Tuning an antibody against a bacterial protein

The surface this antibody Fv covers combines the target's charged N-terminus, a proline-containing loop with its flanking strands, and a helix bearing both hydrophobic and charged side chains. The target is a bacterial large polyvalent protein associated domain-containing protein, or possibly one domain of it.

Target sequence: MKDERGLYYHPFPQNTHVRMYVRETGEGTCFRLWNSDDPNLWEEHGWVSYDAIRQASAMYKGEGFNPNEAYDIEVARELLRKTS

Starting antibody: VH: QVQLVQSGAEVKKPGSSVKVSCKASGGSGPFSRYEYSWVRQAPGQGLEWMGGIYLKYDFTNYAQKFQGRVTITADESTSTAYMELSSLRSEDTAVYYCARGSVTYAMDVWGQGTTVTVSS VL: DIQMTQSPSSVSTSVGDRVTITCRASQDIELNLAWYQQKPGKAPKLLIYDADDLESGVPSRFSGSGSGTDFTLTISTLQPEDFATYYCQQDYDYPWTFGGGTKVDIK

Here is the predicted structure of the unmutated complex.
Amino acid sequence: MKDERGLYYHPFPQNTHVRMYVRETGEGTCFRLWNSDDPNLWEEHGWVSYDAIRQASAMYKGEGFNPNEAYDIEVARELLRKTS
Amino acid sequence: QVQLVQSGAEVKKPGSSVKVSCKASGGSGPFSRYEYSWVRQAPGQGLEWMGGIYLKYDFTNYAQKFQGRVTITADESTSTAYMELSSLRSEDTAVYYCARGSVTYAMDVWGQGTTVTVSS
Amino acid sequence: DIQMTQSPSSVSTSVGDRVTITCRASQDIELNLAWYQQKPGKAPKLLIYDADDLESGVPSRFSGSGSGTDFTLTISTLQPEDFATYYCQQDYDYPWTFGGGTKVDIK
Repeated sequence: MKDERGLYYHPFPQNTHVRMYVRETGEGTCFRLWNSDDPNLWEEHGWVSYDAIRQASAMYKGEGFNPNEAYDIEVARELLRKTS
Repeated sequence: QVQLVQSGAEVKKPGSSVKVSCKASGGSGPFSRYEYSWVRQAPGQGLEWMGGIYLKYDFTNYAQKFQGRVTITADESTSTAYMELSSLRSEDTAVYYCARGSVTYAMDVWGQGTTVTVSS
Repeated sequence: DIQMTQSPSSVSTSVGDRVTITCRASQDIELNLAWYQQKPGKAPKLLIYDADDLESGVPSRFSGSGSGTDFTLTISTLQPEDFATYYCQQDYDYPWTFGGGTKVDIK
């Protein structure tokens, strides 16, 4: 999918109010969350590299849903490939 | 390149059920990463989405028209999706397609179709 | 449910002609529209996704345009292999819904 903010996918298919934007940078594939119900989310958080997400995911010790699972590198790579 | 291969044609009596399979082969991503949809087409008619399954999110969704009659399941170990339609009527005579949603949910890969004929 | 209205229902045309098919959504779907080609006895084939992005392997004579509620598929110079039925489909919100189809026939 795409809009004025760039390319995105839905990290939660039943909740289209959440969009995960993706782009390629010198630091690799980067991600940024947007939520229409939380207008400060986009401004409070910048672009996050996949390497930083992998590092945080490796340190996750909680049970149940891991919030780093919303960052899907394979979907991001496919979106970037289709539009190149 | 992924391919979707469906089970063979079926002839059914009214009131019975049919179960159609859709096996994915090839491609580079896990089966669970994509939505597998079922779309039917009655003779001379258009396309009708019945429902789909998205294993990564434990998500199964049905069009309202088929709610209660259709069951969509999948088996990641065999890369196979299934659609079962119960209480068959003559108006359920159609070609049934499975299709894979892309990252944009557009259906970029389609099975060959399975003809289901419901007659007494 | 999002209603997709496609027009015309059929068109008779000649090789080399420009063909334009329209699709209207009952609500704003942004750019979340796909176009499919279907030949008799065959499964549909994806042509266009995200309203105007060409699927890999699809000839450049096919193009899509529009946003919001009004969308267009254009075949700039019709070829013999383009005689088929064309469907639009929204992928904005469940359930996924299709237009009624446009049959493109030889004149």

Numbering is sequential along each chain. Initially, the heavy chain covers the loop around target P13 and the helix around target V75, while the light chain brings acidic groups to target K2, R19 and K82. Nothing here is measured in a lab: the structures are computed, and each effect is judged from the predicted interface. Each mutant is built on and compared with the incumbent, the best design so far.

1. Is the light-chain D50S/Y94L mutant predicted to bind the target more strongly? No, it appears to bind more weakly. In CDR-L2, D50 rests against target M1 and K2 and hydrogen-bonds to the M1 backbone, whereas serine keeps only the K2 contact. In CDR-L3, leucine gives up Y94's faint touch on target P13. The lost hold on the N-terminus is a plausible cause, though neither change is tested alone.

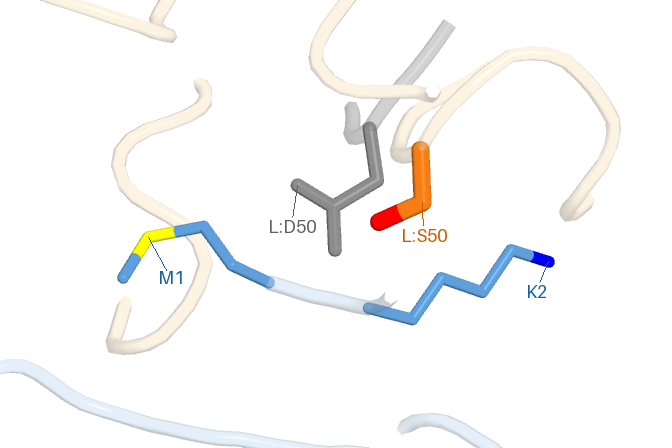
Light-chain D50S beside target M1 and K2, with the old side chain gray, the new one orange and target residues blue. The close-ups each come from a single predicted structure, whose polar contacts are dashed; some don't hold up in repeat predictions, and the text doesn't count them.

2. If you try heavy-chain R33K/V103L with light-chain L31E, what would you anticipate for binding? A large predicted decline. In the incumbent, heavy-chain R33 meets target E74, heavy-chain V103 nestles against target V75, E78 and L79, and light-chain L31 lies along target K2. The mutant cannot be placed reliably, so its contacts cannot explain the drop.

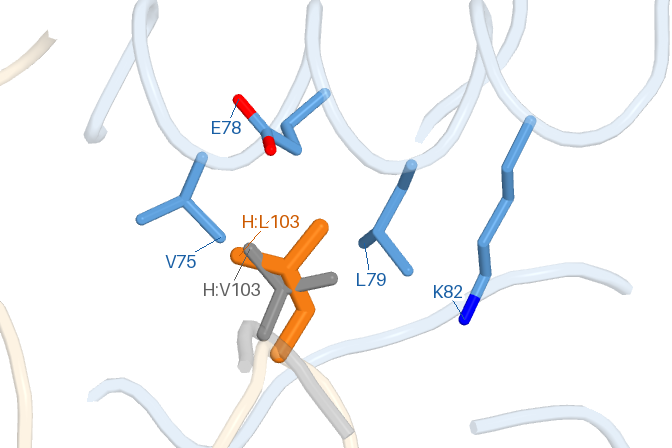
Heavy-chain V103L with target V75, E78, L79 and K82.

3. Consider heavy-chain Y54F/V103L with light-chain Y49G. Does it raise, lower or preserve predicted binding? It lowers it. Heavy-chain F54 still meets target P13, but the longer leucine in CDR-H3 leaves target E78 and L79 for Y9 and P13, keeping V75. Light-chain Y49's hydrogen bond and E55's salt bridge to target K82 both vanish. Heavy-chain T104 picks up contacts on the helix, apparently too little compensation.

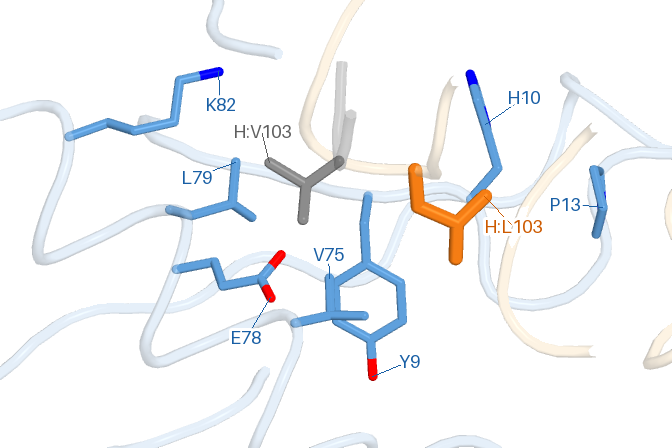
Heavy-chain V103L with target residues including Y9, P13, V75, E78 and L79.

4. Is modelled binding gained or reduced with heavy-chain R33G and light-chain Y49P/D50S? It is sharply reduced. These changes replace side chains that meet target E74, K82 and the N-terminus, respectively, and glycine and proline may also disturb the antibody's backbone. With no trustworthy structure for this complex, that remains conjecture.

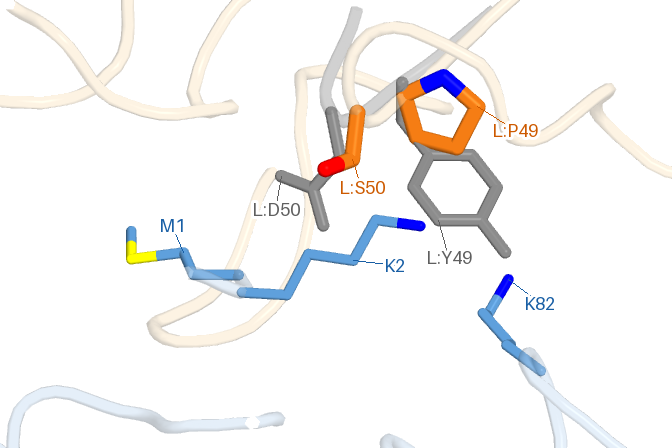
Light-chain Y49P/D50S with target M1, K2 and K82.

5. Would you expect the light-chain D91N mutant to bind less or more avidly than the incumbent? More avidly, by prediction, and it becomes the incumbent. In CDR-L3, D91 has no stable target contact, while asparagine grazes target M1. Heavy-chain Y34 also gains a hydrogen bond to target E78. Removing a charge while keeping the shape may help the neighboring loops settle.

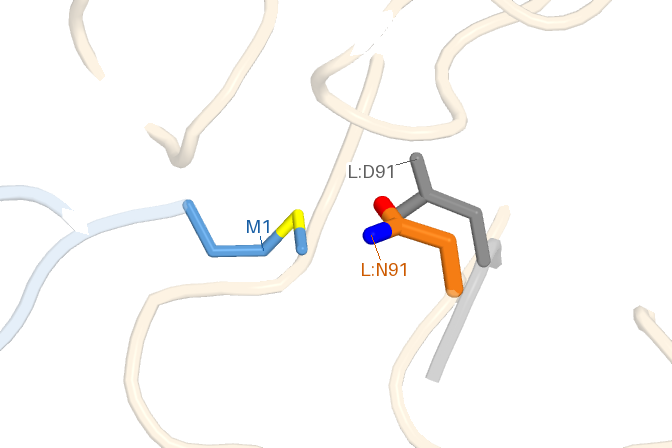
Light-chain D91N beside target M1.

6. Can heavy-chain F59L with light-chain E30K out-bind the incumbent? No, it is predicted to fall far short. Leucine in CDR-H2 still reaches target P13 and Q14, though without a flat ring. The charge reversal in CDR-L1 removes an acid from beside target D3 but sacrifices the salt bridge to target R19. Either change could be costly, despite a new hydrogen bond from light-chain Y92 to that arginine.

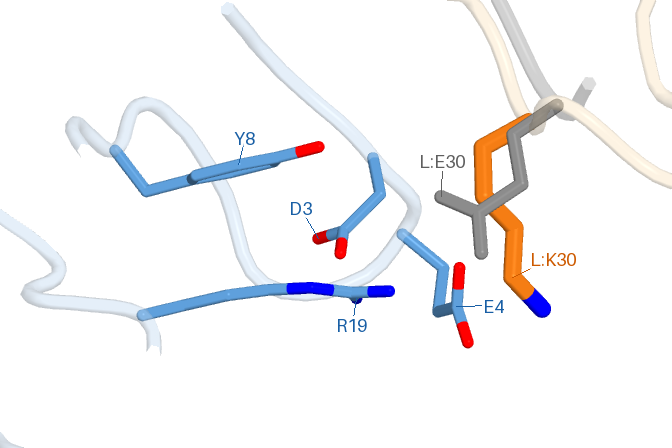
Light-chain E30K with target D3, E4, Y8 and R19.

7. Is heavy-chain Y105S with light-chain D50L predicted to bind more strongly? No, it appears weaker. The CDR-H3 tyrosine lies against target M1 and H10, while the small serine only skims M1. Light-chain L50 cannot form the aspartate's hydrogen bond to the target M1 backbone, and light-chain D52 and D53 lose their salt bridges to target K2. Together, the changes seem to loosen the N-terminus.

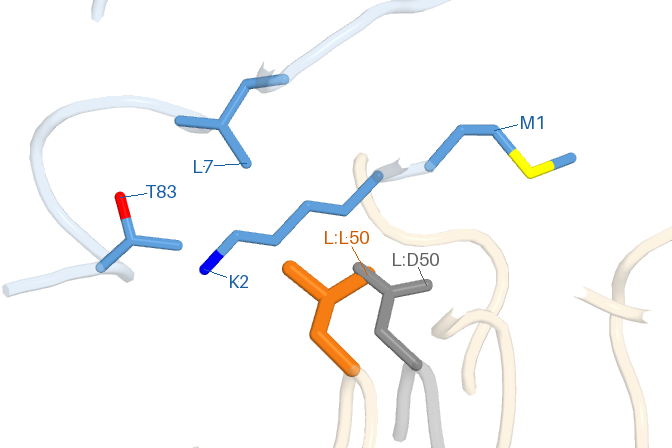
Light-chain D50L with target M1, K2, L7 and T83.

8. What would you anticipate from heavy-chain Y57W/D58N with light-chain D53P? A steep decline in computed binding. In CDR-H2, tryptophan keeps target P13 and adds F12, while asparagine drops a marginal contact with target Q14. Proline removes light-chain D53's salt bridge to target K2, and that of light-chain D52 goes too. Disruption of this acidic loop is a reasonable, unproven explanation.

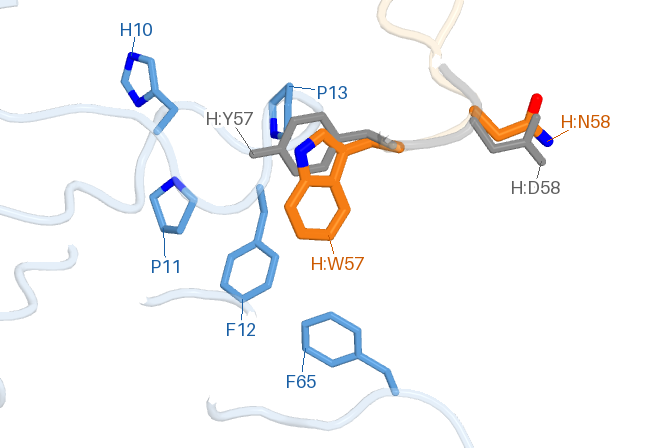
Heavy-chain Y57W/D58N with target H10, P11, F12, P13 and F65.

9. Consider light-chain N32S. Does it raise, lower or preserve predicted binding? It roughly preserves it, and the incumbent stays. Both small polar side chains merely brush target M1 and Y8 from CDR-L1, so there seems little to lose or gain.

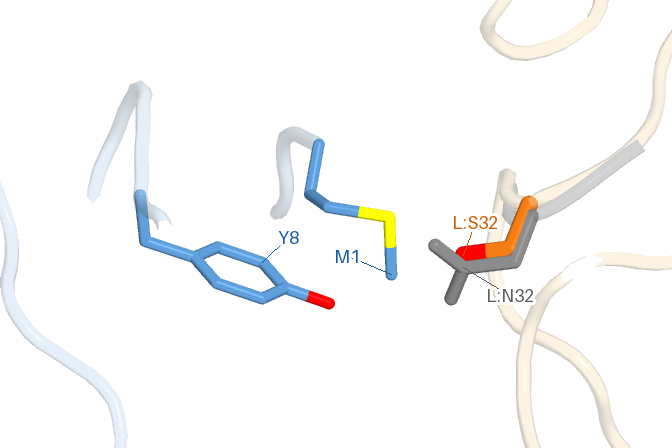
Light-chain N32S beside target M1 and Y8.

10. Is computed binding gained or reduced with heavy-chain F59L/V103I? It is greatly reduced. Isoleucine keeps valine's contacts with target V75, E78 and L79. Leucine holds target Q14 but loses P13, as does nearby heavy-chain Y54. Aromatic faces suit proline rings, so this uncovering may be the problem, although the extra bulk against the helix could contribute.

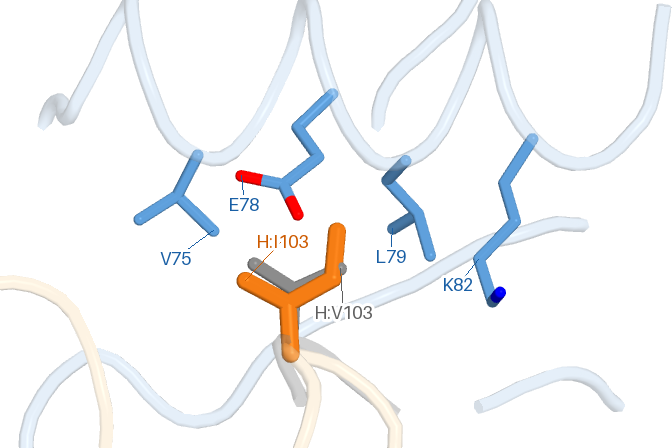
Heavy-chain V103I with target V75, E78, L79 and K82.

11. Does heavy-chain Y34E/Y105F with light-chain N32R bind less or more avidly than the incumbent? About equally in the prediction, so it is not kept. Phenylalanine retains target M1 and H10, suggesting that the ring matters more than the hydroxyl. Arginine reaches along target M1 and hydrogen-bonds to target Y8 and H10, while heavy-chain Y34's hydrogen bond to target E78 is lost. Gains and losses may cancel.

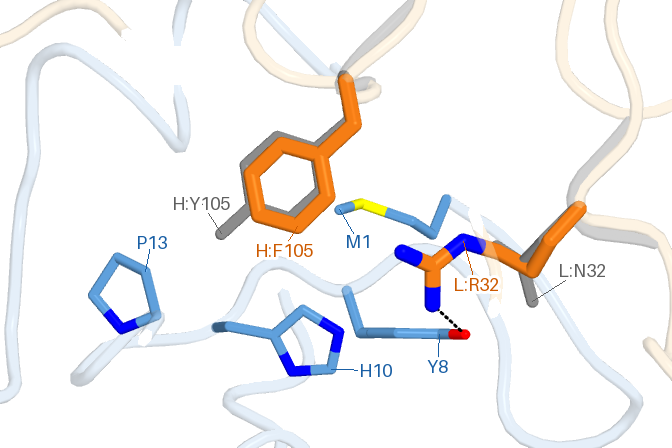
Heavy-chain Y105F and light-chain N32R with target M1, Y8, H10 and P13.

12. Can heavy-chain F59G with light-chain Y92I out-bind the incumbent? No, its predicted binding falls short. Glycine abandons target P13 and scarcely reaches Q14. Isoleucine in CDR-L3 loses a light touch on target R19, while light-chain D93 gains a hydrogen bond to target T16. The missing CDR-H2 ring is again a suspect, but the contacts do not explain why this mutant suffers less than those with leucine there.

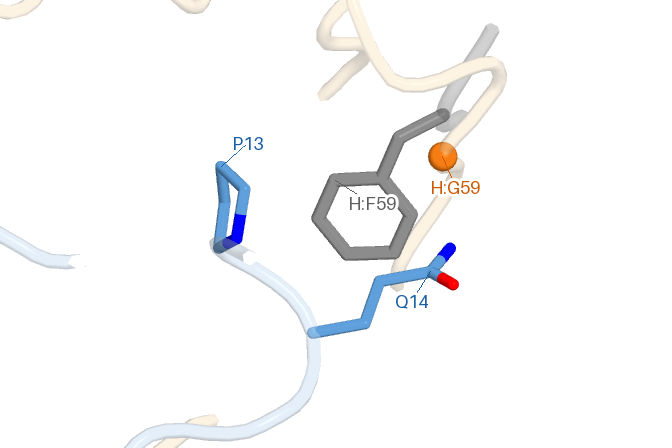
Heavy-chain F59G beside target P13 and Q14.

13. Is the heavy-chain G29T mutant predicted to bind more strongly? No, it appears comparable and is set aside. Neither residue engages the target steadily from this CDR-H1 position. A salt bridge appears between heavy-chain R33 and target D72, without evident benefit.

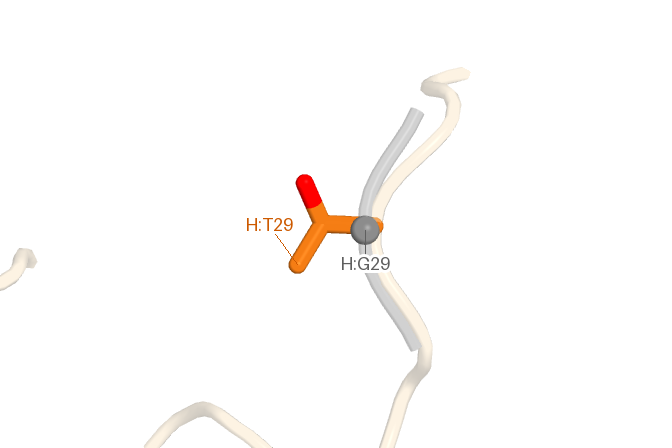
Heavy-chain G29T, with no target residue near enough to draw.

14. If you try light-chain E30D, what would you anticipate? Essentially no change in predicted binding, so the glutamate stays. The shorter acid still pairs with target R19 and still sits near the like charge of target D3, suggesting that either length serves. Heavy-chain R33 also trades its contact with target E74 for a salt bridge to E78.

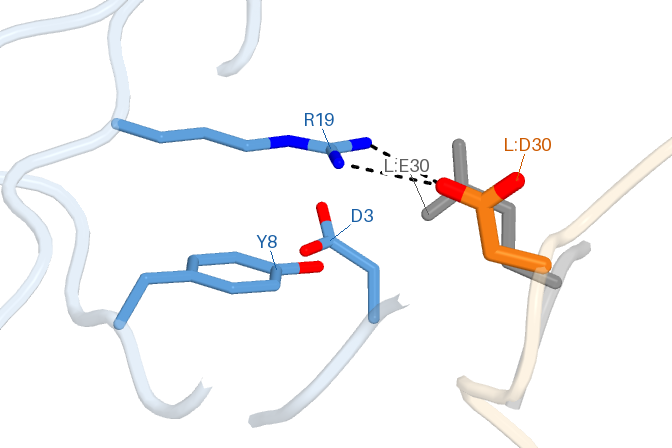
Light-chain E30D with target D3, Y8 and R19.

15. Consider heavy-chain E35Q/Y57H. Does it raise, lower or preserve modelled binding? It raises it, and both changes join the incumbent. Histidine leans on target P13 as tyrosine does, and neither E35 nor Q35 in CDR-H1 has a lasting target contact. The contacts leave the gain unexplained, though neutralizing the acid or shrinking the ring might improve the fit.

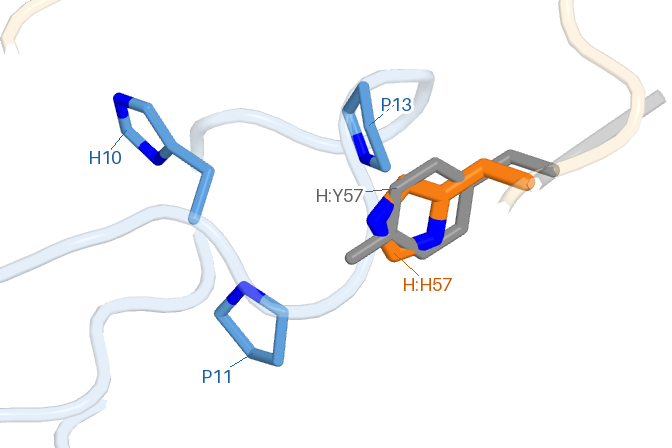
Heavy-chain Y57H with target H10, P11 and P13.

16. Is predicted binding gained or reduced with heavy-chain G101L/Y105W and light-chain L31Y? It is gained, and all three changes are kept. The broader tryptophan holds target M1 and H10 and extends to P13 and T16. Heavy-chain L101, like the glycine, has no steady contact, and light-chain Y31 takes over leucine's place against target K2. Hydrogen bonds involving backbone atoms now join light-chain D50 to target K2 and light-chain Y94 to target P13, while heavy-chain Y34 lets go of target E78. Tryptophan's wider reach is an attractive explanation, but it is not isolated.

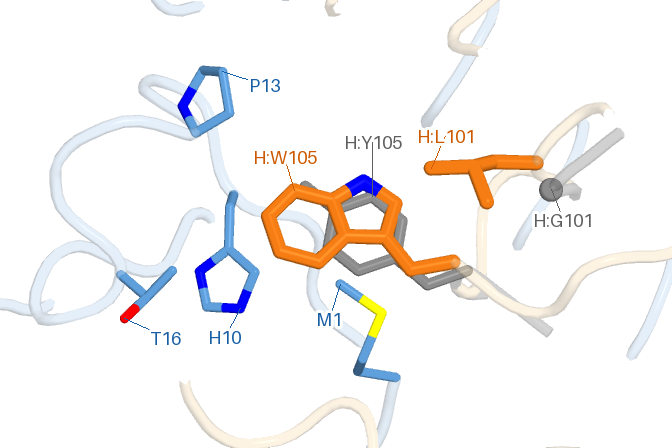
Heavy-chain G101L/Y105W with target M1, H10, P13 and T16.

The best design overall carries heavy-chain E35Q/Y57H/G101L/Y105W and light-chain L31Y/D91N. It is predicted to bind far better than the start, with a confidently modelled interface in which heavy-chain H57 also hydrogen-bonds to the backbone of target P11.

Final antibody: VH: QVQLVQSGAEVKKPGSSVKVSCKASGGSGPFSRYQYSWVRQAPGQGLEWMGGIYLKHDFTNYAQKFQGRVTITADESTSTAYMELSSLRSEDTAVYYCARLSVTWAMDVWGQGTTVTVSS VL: DIQMTQSPSSVSTSVGDRVTITCRASQDIEYNLAWYQQKPGKAPKLLIYDADDLESGVPSRFSGSGSGTDFTLTISTLQPEDFATYYCQQNYDYPWTFGGGTKVDIK

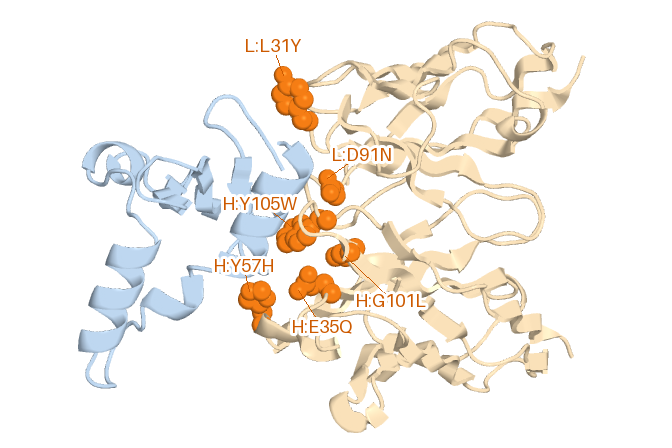
The whole final complex, with the target pale blue, the antibody pale orange and side chains that differ from the start as orange spheres.

What does this target want from a binder? The predictions favor aromatic rings around target P13, supplied by heavy-chain Y54, H57, F59 and W105, with the tryptophan also spanning target M1, H10 and T16. Against target V75 and L79, they favor the compact, hydrophobic heavy-chain V103.

They also favor complementary charges: light-chain D50, D52 and D53 around target M1 and K2, an acid at light-chain position 30 for target R19, light-chain E55 alongside Y49 for target K82, and heavy-chain K56 for target D72. Acids with no target partner may do better as amides, as light-chain D91N suggests on its own and heavy-chain E35Q in combination.

The predictions argue against removing the ring at heavy-chain 59 or 105, enlarging heavy-chain V103, replacing light-chain Y49 with glycine or proline, reversing the charge at light-chain 30, or stripping acids from CDR-L2. Each of these cautions comes from mutants with several changes, so the cost of any single one remains an inference.